A phenylalanine one residue from the C-terminus of Attacin-A, an antibacterial protein of Drosophila melanogaster, stood out in a site rich in glycine, serine and leucine. Both helices of a 66-residue minibinder converged on it. All structures and outcomes described here were predicted by a model, and none was measured in an experiment.

Target sequence: QVLGGSLTSNPAGGADARLDLTKGIGNPNHNVVGQVFAAGNTQSGPVTTGGTLAYNNAGHGASLTKTHTPGVKDVFQQEAHANLFNNGRHNLDAKVFASQNKLANGFEFQRNGAGLDYSHINGHGASLTHSNFPGIGQQLGLDGRANLWSSPNRATTLDLTGSASKWTSGPFANQKPNFGAGLGLSHHFG

Starting binder: QRRLTRREREAEALLRFLDEFERRAAREGGSPALRRAIRLSKRLVRRAARRGGSLNFRFPFARSAQ

Here is the predicted structure of the unmutated complex.
Amino acid sequence: QVLGGSLTSNPAGGADARLDLTKGIGNPNHNVVGQVFAAGNTQSGPVTTGGTLAYNNAGHGASLTKTHTPGVKDVFQQEAHANLFNNGRHNLDAKVFASQNKLANGFEFQRNGAGLDYSHINGHGASLTHSNFPGIGQQLGLDGRANLWSSPNRATTLDLTGSASKWTSGPFANQKPNFGAGLGLSHHFG
Amino acid sequence: QRRLTRREREAEALLRFLDEFERRAAREGGSPALRRAIRLSKRLVRRAARRGGSLNFRFPFARSAQ
Repeated sequence: QVLGGSLTSNPAGGADARLDLTKGIGNPNHNVVGQVFAAGNTQSGPVTTGGTLAYNNAGHGASLTKTHTPGVKDVFQQEAHANLFNNGRHNLDAKVFASQNKLANGFEFQRNGAGLDYSHINGHGASLTHSNFPGIGQQLGLDGRANLWSSPNRATTLDLTGSASKWTSGPFANQKPNFGAGLGLSHHFG
Repeated sequence: QRRLTRREREAEALLRFLDEFERRAAREGGSPALRRAIRLSKRLVRRAARRGGSLNFRFPFARSAQ
């Protein structure tokens, strides 16, 4: 089992934390992975719990994820991805996804879409995602990262991240794009 | 005196980095939320050093959308 954790500072208060435990069967090229996780804000709010079951084979795969947030919502998500290109330096994946969301007040909605994920061996990358919310609207998202520094053994990385999103149809289509930026610090204990 | 394990050395280096980040955040007026996140990150580093695993910390400095 492998322990994972993350913290993201929250301008509204506290930090958004996640802890997870991951167990896999197989090898790096062909495996089934199960994960359980809990997440929430350190200062207030409910704790979200959930789990994922994922299958991976040679850069292609699929996963199912279910989450429960008491008093807020339940989500069931399906994802599949495929490696389109890899030459050892550049990698490009395609993905498709769908989710069924049930809010605590009984309202239900779906999200589905597709995306492209680019990554570079030196730690840079970008993602482009198109999402459709049936009966609500469509959204386009772009995310990027640039590796600013890596430790000699590459166990620690510092990255600059950026994001942009825009509603392209529906009641929010008049809104200007949203932009964000931040720093990410990652470390893997072997 | 005592030789540190690889994980202990990595954790010590990461904690020094987070200490510097915390000092810089305090000096430059970082939010209380950011400073608390850095402190919690240090506790997570100590735990992960004992068990192994991966840690990811995010520190947004978000800009207003137009």

The binder's single strand, from Ser54 to Phe61, lay between two target strands, making backbone hydrogen bonds with Leu3 to Ser9 on one side and Ala181 to His187 on the other. Its first helix covered target Leu185, His187 and that phenylalanine, Phe189, while its second reached Leu7, Ser9, Thr42 and Phe189.

## Variant 1: Asn56 to Gln

Changing Asn56 to Gln in the binder's strand was computed to be probably unfavorable. Asn56 had paired its backbone with target Gly5 and Leu7 and hydrogen-bonded to Ser186. The variant could not be placed reliably, so its contacts were unknown. Glutamine carries the same amide one carbon farther out, which may have been too long a reach.

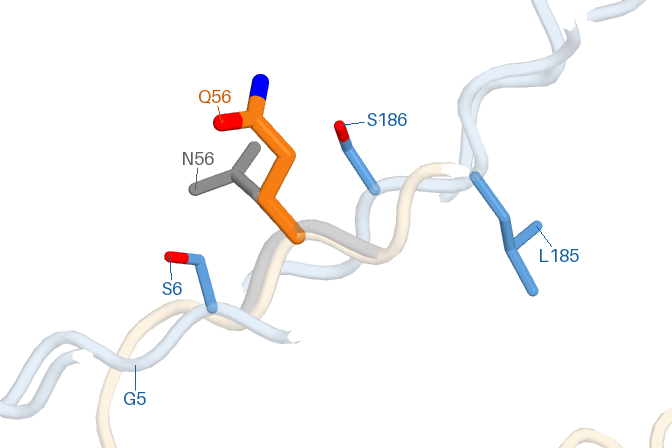
Binder Asn56 (gray) changed to Gln (orange), with target Gly5, Ser6, Leu185 and Ser186 in blue. In every panel, a dashed line is a polar contact in that particular model; a bond that most other predictions lack is treated as absent in the text.

## Variant 2: Pro60 to Gln

Pro60 to Gln, farther along the binder's strand, was predicted to diminish binding, though with some doubt. The proline had rested against target Thr8, and no dependable arrangement emerged with glutamine. That contact alone did not explain the result.

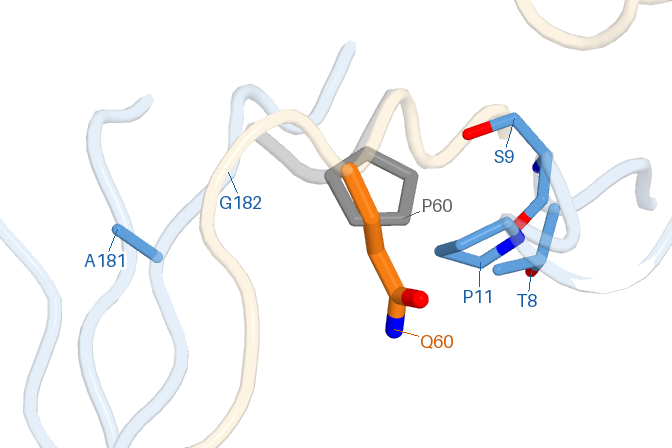
Binder Pro60 to Gln, near target Thr8, Ser9, Pro11, Ala181 and Gly182.

## Variant 3: Leu14 to Gln

In the binder's first helix, Leu14 to Gln was computed to be unfavorable. Leucine had lain across target Leu185 and His187, whereas the variant's position was uncertain. A polar amide plausibly suited this spot poorly, since it would give up water to cover a leucine.

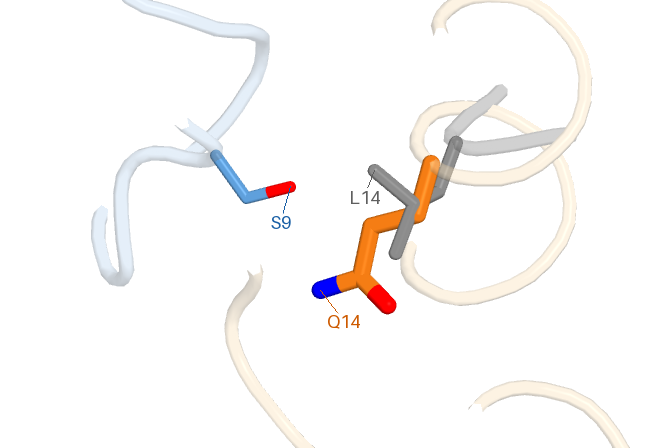
Binder Leu14 to Gln, with the old binder laid onto the new pose and target Ser9 drawn.

## Variant 4: Ala37 to Leu and Phe61 to Thr

Together, Ala37 to Leu in the binder's second helix and Phe61 to Thr in its strand were predicted to diminish binding. Ala37 had touched target Ser9, and Phe61 had spread over Leu160, Ala181, Gly182 and Leu183. No trustworthy complex was obtained. Threonine may have left that nonpolar patch uncovered, or leucine may have crowded Ser9, but neither change was tried alone.

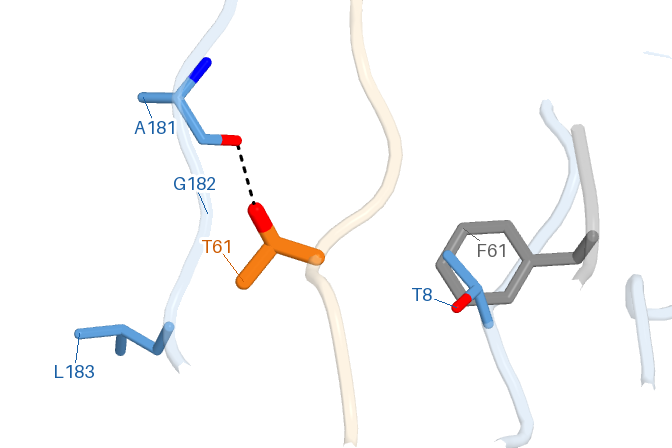
Binder Phe61 to Thr, with the old binder laid onto the new pose beside target Thr8, Ala181, Gly182 and Leu183.

## Variant 5: Gly53 to Val and Arg58 to Gln

Gly53 to Val, in the loop before the binder's strand, and Arg58 to Gln, within it, were jointly predicted to boost binding. Valine gave up glycine's backbone hydrogen bond with target Phe189 and settled against Leu3 and Gly4. Gln58 kept arginine's backbone bonds to target Leu7 and Ser9 and its contact with Thr8. The second helix also engaged a target loop, with binder Ala33 meeting Pro11 and binder Arg36 reaching Asn10 and Gly13.

Added nonpolar contact at position 53 was a plausible contributor, although the two changes could not be separated. Both were carried forward in what became the best design so far.

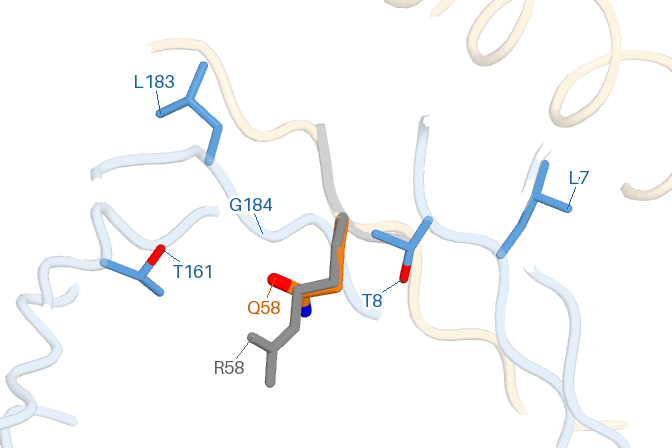
Binder Arg58 to Gln, with target Leu7, Thr8, Thr161, Leu183 and Gly184.

## Variant 6: Glu10 to His and Ala11 to Val

The pairing of Glu10 to His with Ala11 to Val, in the binder's first helix, was computed to be strongly unfavorable. Glu10 had hydrogen-bonded to target His187 and the backbone of Gly190 while leaning on Phe189, which Ala11 only grazed. The variant found no well-defined position. Loss of the carboxylate could have been responsible, as could a branched valine, which is bulkier than alanine and less suited to a helix.

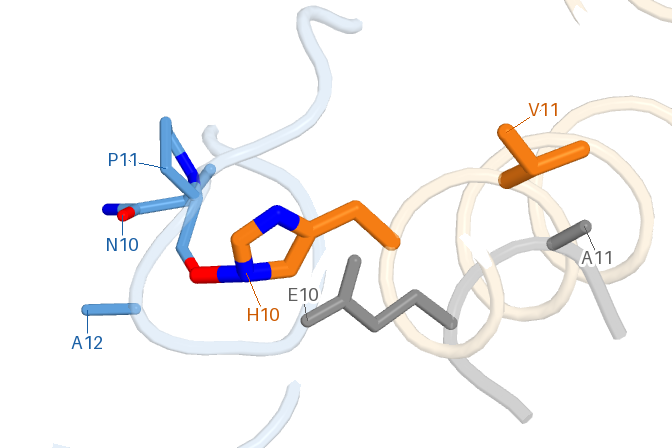
Binder Glu10 to His and Ala11 to Val, with the old binder laid onto the new pose near target Asn10, Pro11 and Ala12.

## Variant 7: Pro60 to Gln, with Val53 and Gln58

Made on the best design so far, Pro60 to Gln left predicted binding about the same and was not kept. Proline's contact with target Thr8 gave way to a backbone hydrogen bond to Ser9. Binder Gln58 gained bonds to target Thr161 and Leu183, while binder Phe61 lost Leu160 and binder Ser64 lost its pairing with Phe179. These and other shifts may have cancelled out. The contrast with variant 2 suggested that proline's value depended on the surrounding sequence.

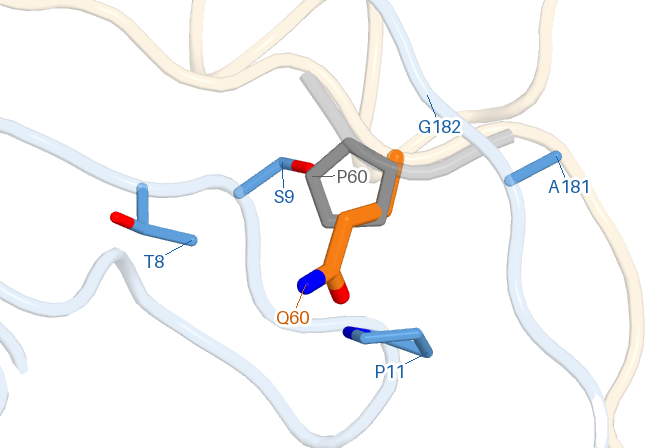
Binder Pro60 to Gln, shown with target Thr8, Ser9, Pro11, Ala181 and Gly182.

## Variant 8: Asn56 to His

Predicted binding diminished when binder Asn56 was changed to His. Histidine preserved the bonds to target Gly5, Leu7 and Ser186 and added contact with Ser6 and Gly184. Despite some gains elsewhere, binder Phe17, Leu18 and Phe21 parted from target Leu158, Leu185 and Leu183, respectively. The larger ring may have shifted the strands enough to loosen the first helix's hydrophobic packing.

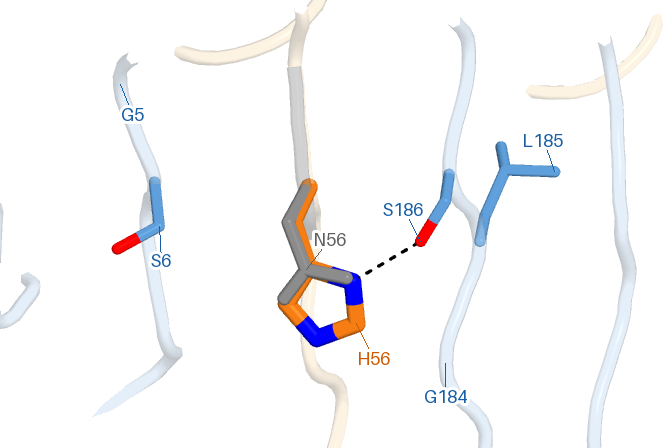
Binder Asn56 to His, among target Gly5, Ser6, Gly184, Leu185 and Ser186.

## Variant 9: Ala33 to Tyr and Phe57 to Lys

Ala33 to Tyr in the binder's second helix, combined with Phe57 to Lys in its strand, was predicted to diminish binding greatly. Ala33 had touched target Pro11, and Phe57 had bridged the two target strands through Leu7 and Leu185. The variant could not be positioned with confidence. Placing a charge between two leucines was a likely cost, though tyrosine's bulk may also have mattered.

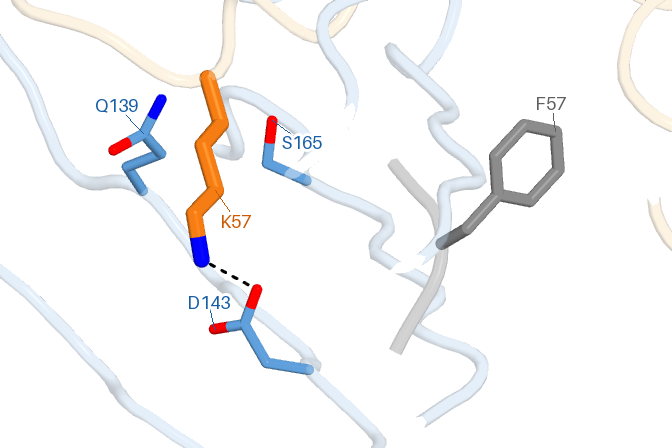
Binder Phe57 to Lys, with the old binder laid onto the new pose and target Gln139, Asp143 and Ser165 drawn.

## Variant 10: Asn56 to Met

Binder Asn56 to Met was computed to be highly unfavorable. Methionine lacks the amide that had bonded to target Ser186, and the modelled complex was too uncertain to supply new contacts. With the glutamine and histidine results, this suggested that the position needed a side chain both short and polar.

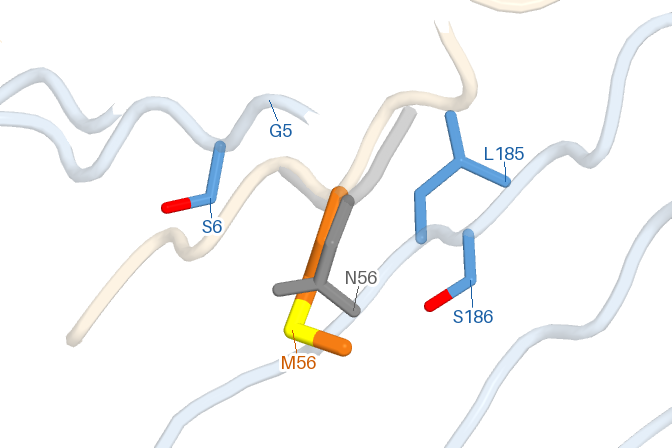
Binder Asn56 to Met, beside target Gly5, Ser6, Leu185 and Ser186.

## Variant 11: Gln58 to Asn

Shortening binder Gln58 to Asn was predicted to boost binding. Asparagine retained the backbone pairing with target Leu7 and Ser9, and it hydrogen-bonded to Thr8, which glutamine had merely rested against. The shorter side chain apparently held its amide at a better distance from the threonine hydroxyl. Asn58 joined Val53 in the best design so far.

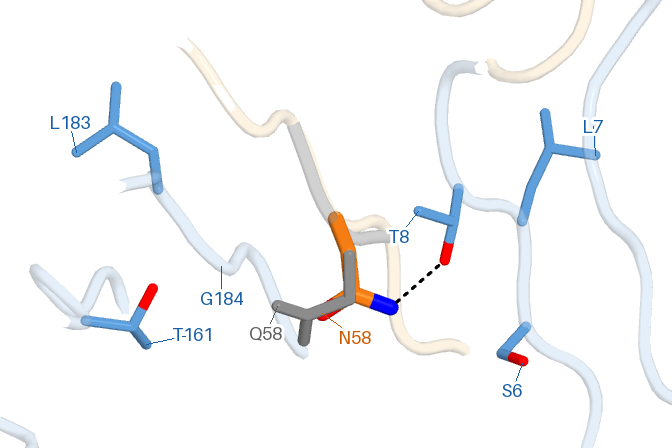
Binder Gln58 to Asn, with target Ser6, Leu7, Thr8, Thr161, Leu183 and Gly184.

## Variant 12: Arg36 to Glu

In the binder's second helix, Arg36 to Glu was predicted to diminish binding sharply. Arginine had lain along target Gly13 and Gly14 and hydrogen-bonded to the backbone of Asn10 and Gly14. Glutamate made no lasting contact with the target. A carboxylate cannot donate hydrogen bonds to backbone carbonyls, and its negative charge may have been repelled by those in this loop.

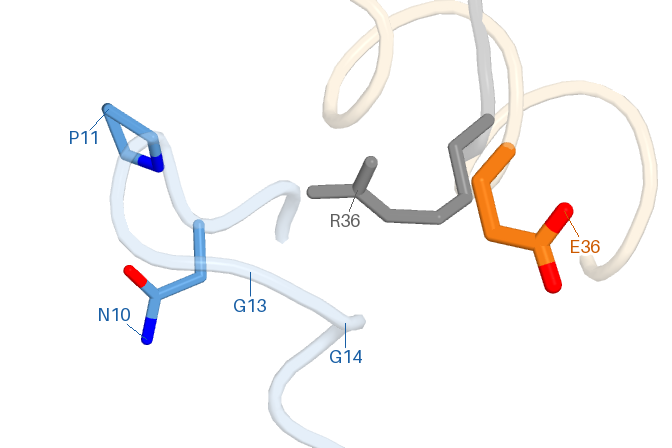
Binder Arg36 to Glu, near target Asn10, Pro11, Gly13 and Gly14.

## Variant 13: Val53 to Met

Val53 to Met in the binder's loop was computed to be favorable. Methionine kept valine's contacts with target Leu3 and Gly4 and extended to Gly5, while binder Leu44 gained contact with target Leu7. Glycines leave a strand's backbone exposed, and a long, flexible side chain probably covered that flat surface better. Met53 was carried forward with Asn58.

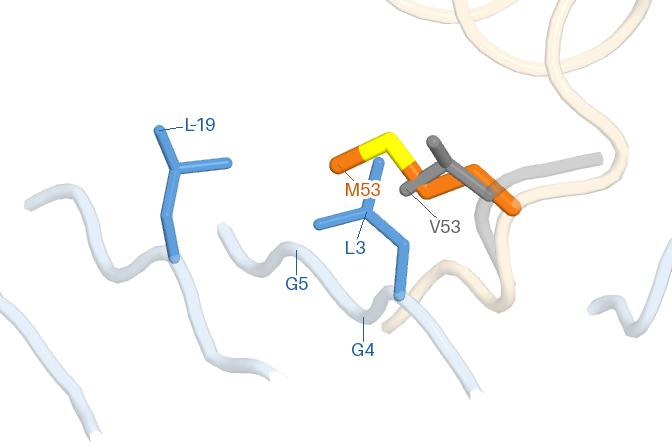
Binder Val53 to Met, with target Leu3, Gly4, Gly5 and Leu19.

## Variant 14: Arg36 to His

Binder Arg36 to His was computed to be roughly neutral, and arginine was retained. Histidine touched only target Gly14, without the hydrogen bonds to the loop, while small contacts appeared elsewhere, including binder Ser54 with target His188. Arginine's bonds therefore seemed dispensable, which pointed to negative charge as the likelier problem in variant 12.

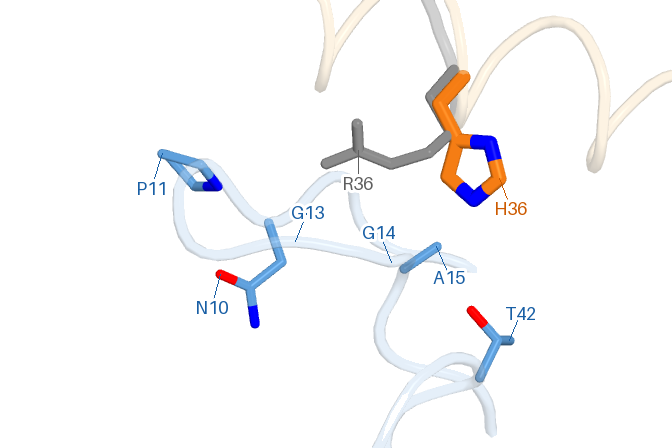
Binder Arg36 to His, near target Asn10, Pro11, Gly13, Gly14, Ala15 and Thr42.

## What the predictions favored

The best design overall was variant 13, which differed from the start by Gly53 to Met and Arg58 to Asn. It was predicted to bind far better than the starting binder, with moderate confidence in the modelled interface.

Final binder: QRRLTRREREAEALLRFLDEFERRAAREGGSPALRRAIRLSKRLVRRAARRGMSLNFNFPFARSAQ

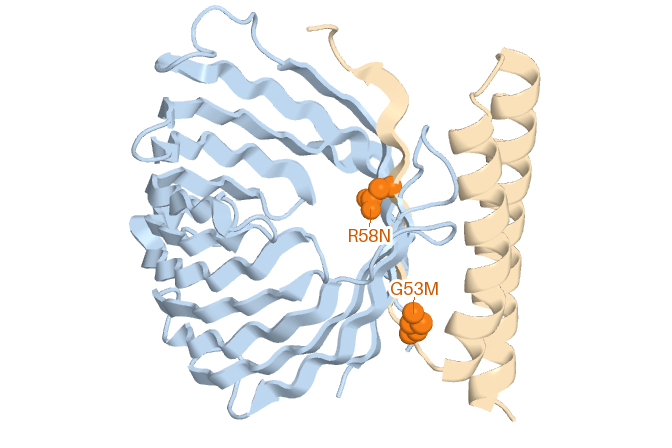
The whole final complex, with the target pale blue, the binder pale orange and the side chains that differ from the start as orange spheres.

The predictions favored a binder strand paired along both edges with Attacin-A, its side chains matched to alternating surroundings. Facing target Ser186 and Thr8, binder positions 56 and 58 did best with the short amide of asparagine. Phenylalanines at 57 and 61 covered the target's leucines, although each was only ever replaced alongside another change. At position 53, methionine was preferred over valine for covering target Leu3 to Gly5.

In the helices, the favored design kept hydrophobic Leu14 over target Leu185, and Glu10 with a small Ala11 beside target His187 and Phe189. Binder position 36 accepted arginine or histidine against the glycine-rich loop. The predictions argued against glutamate at 36, glutamine at 14 and larger side chains at 56, and, on the weaker evidence of paired changes, against disturbing positions 10 and 11 or giving up either of those phenylalanines for a polar or charged residue.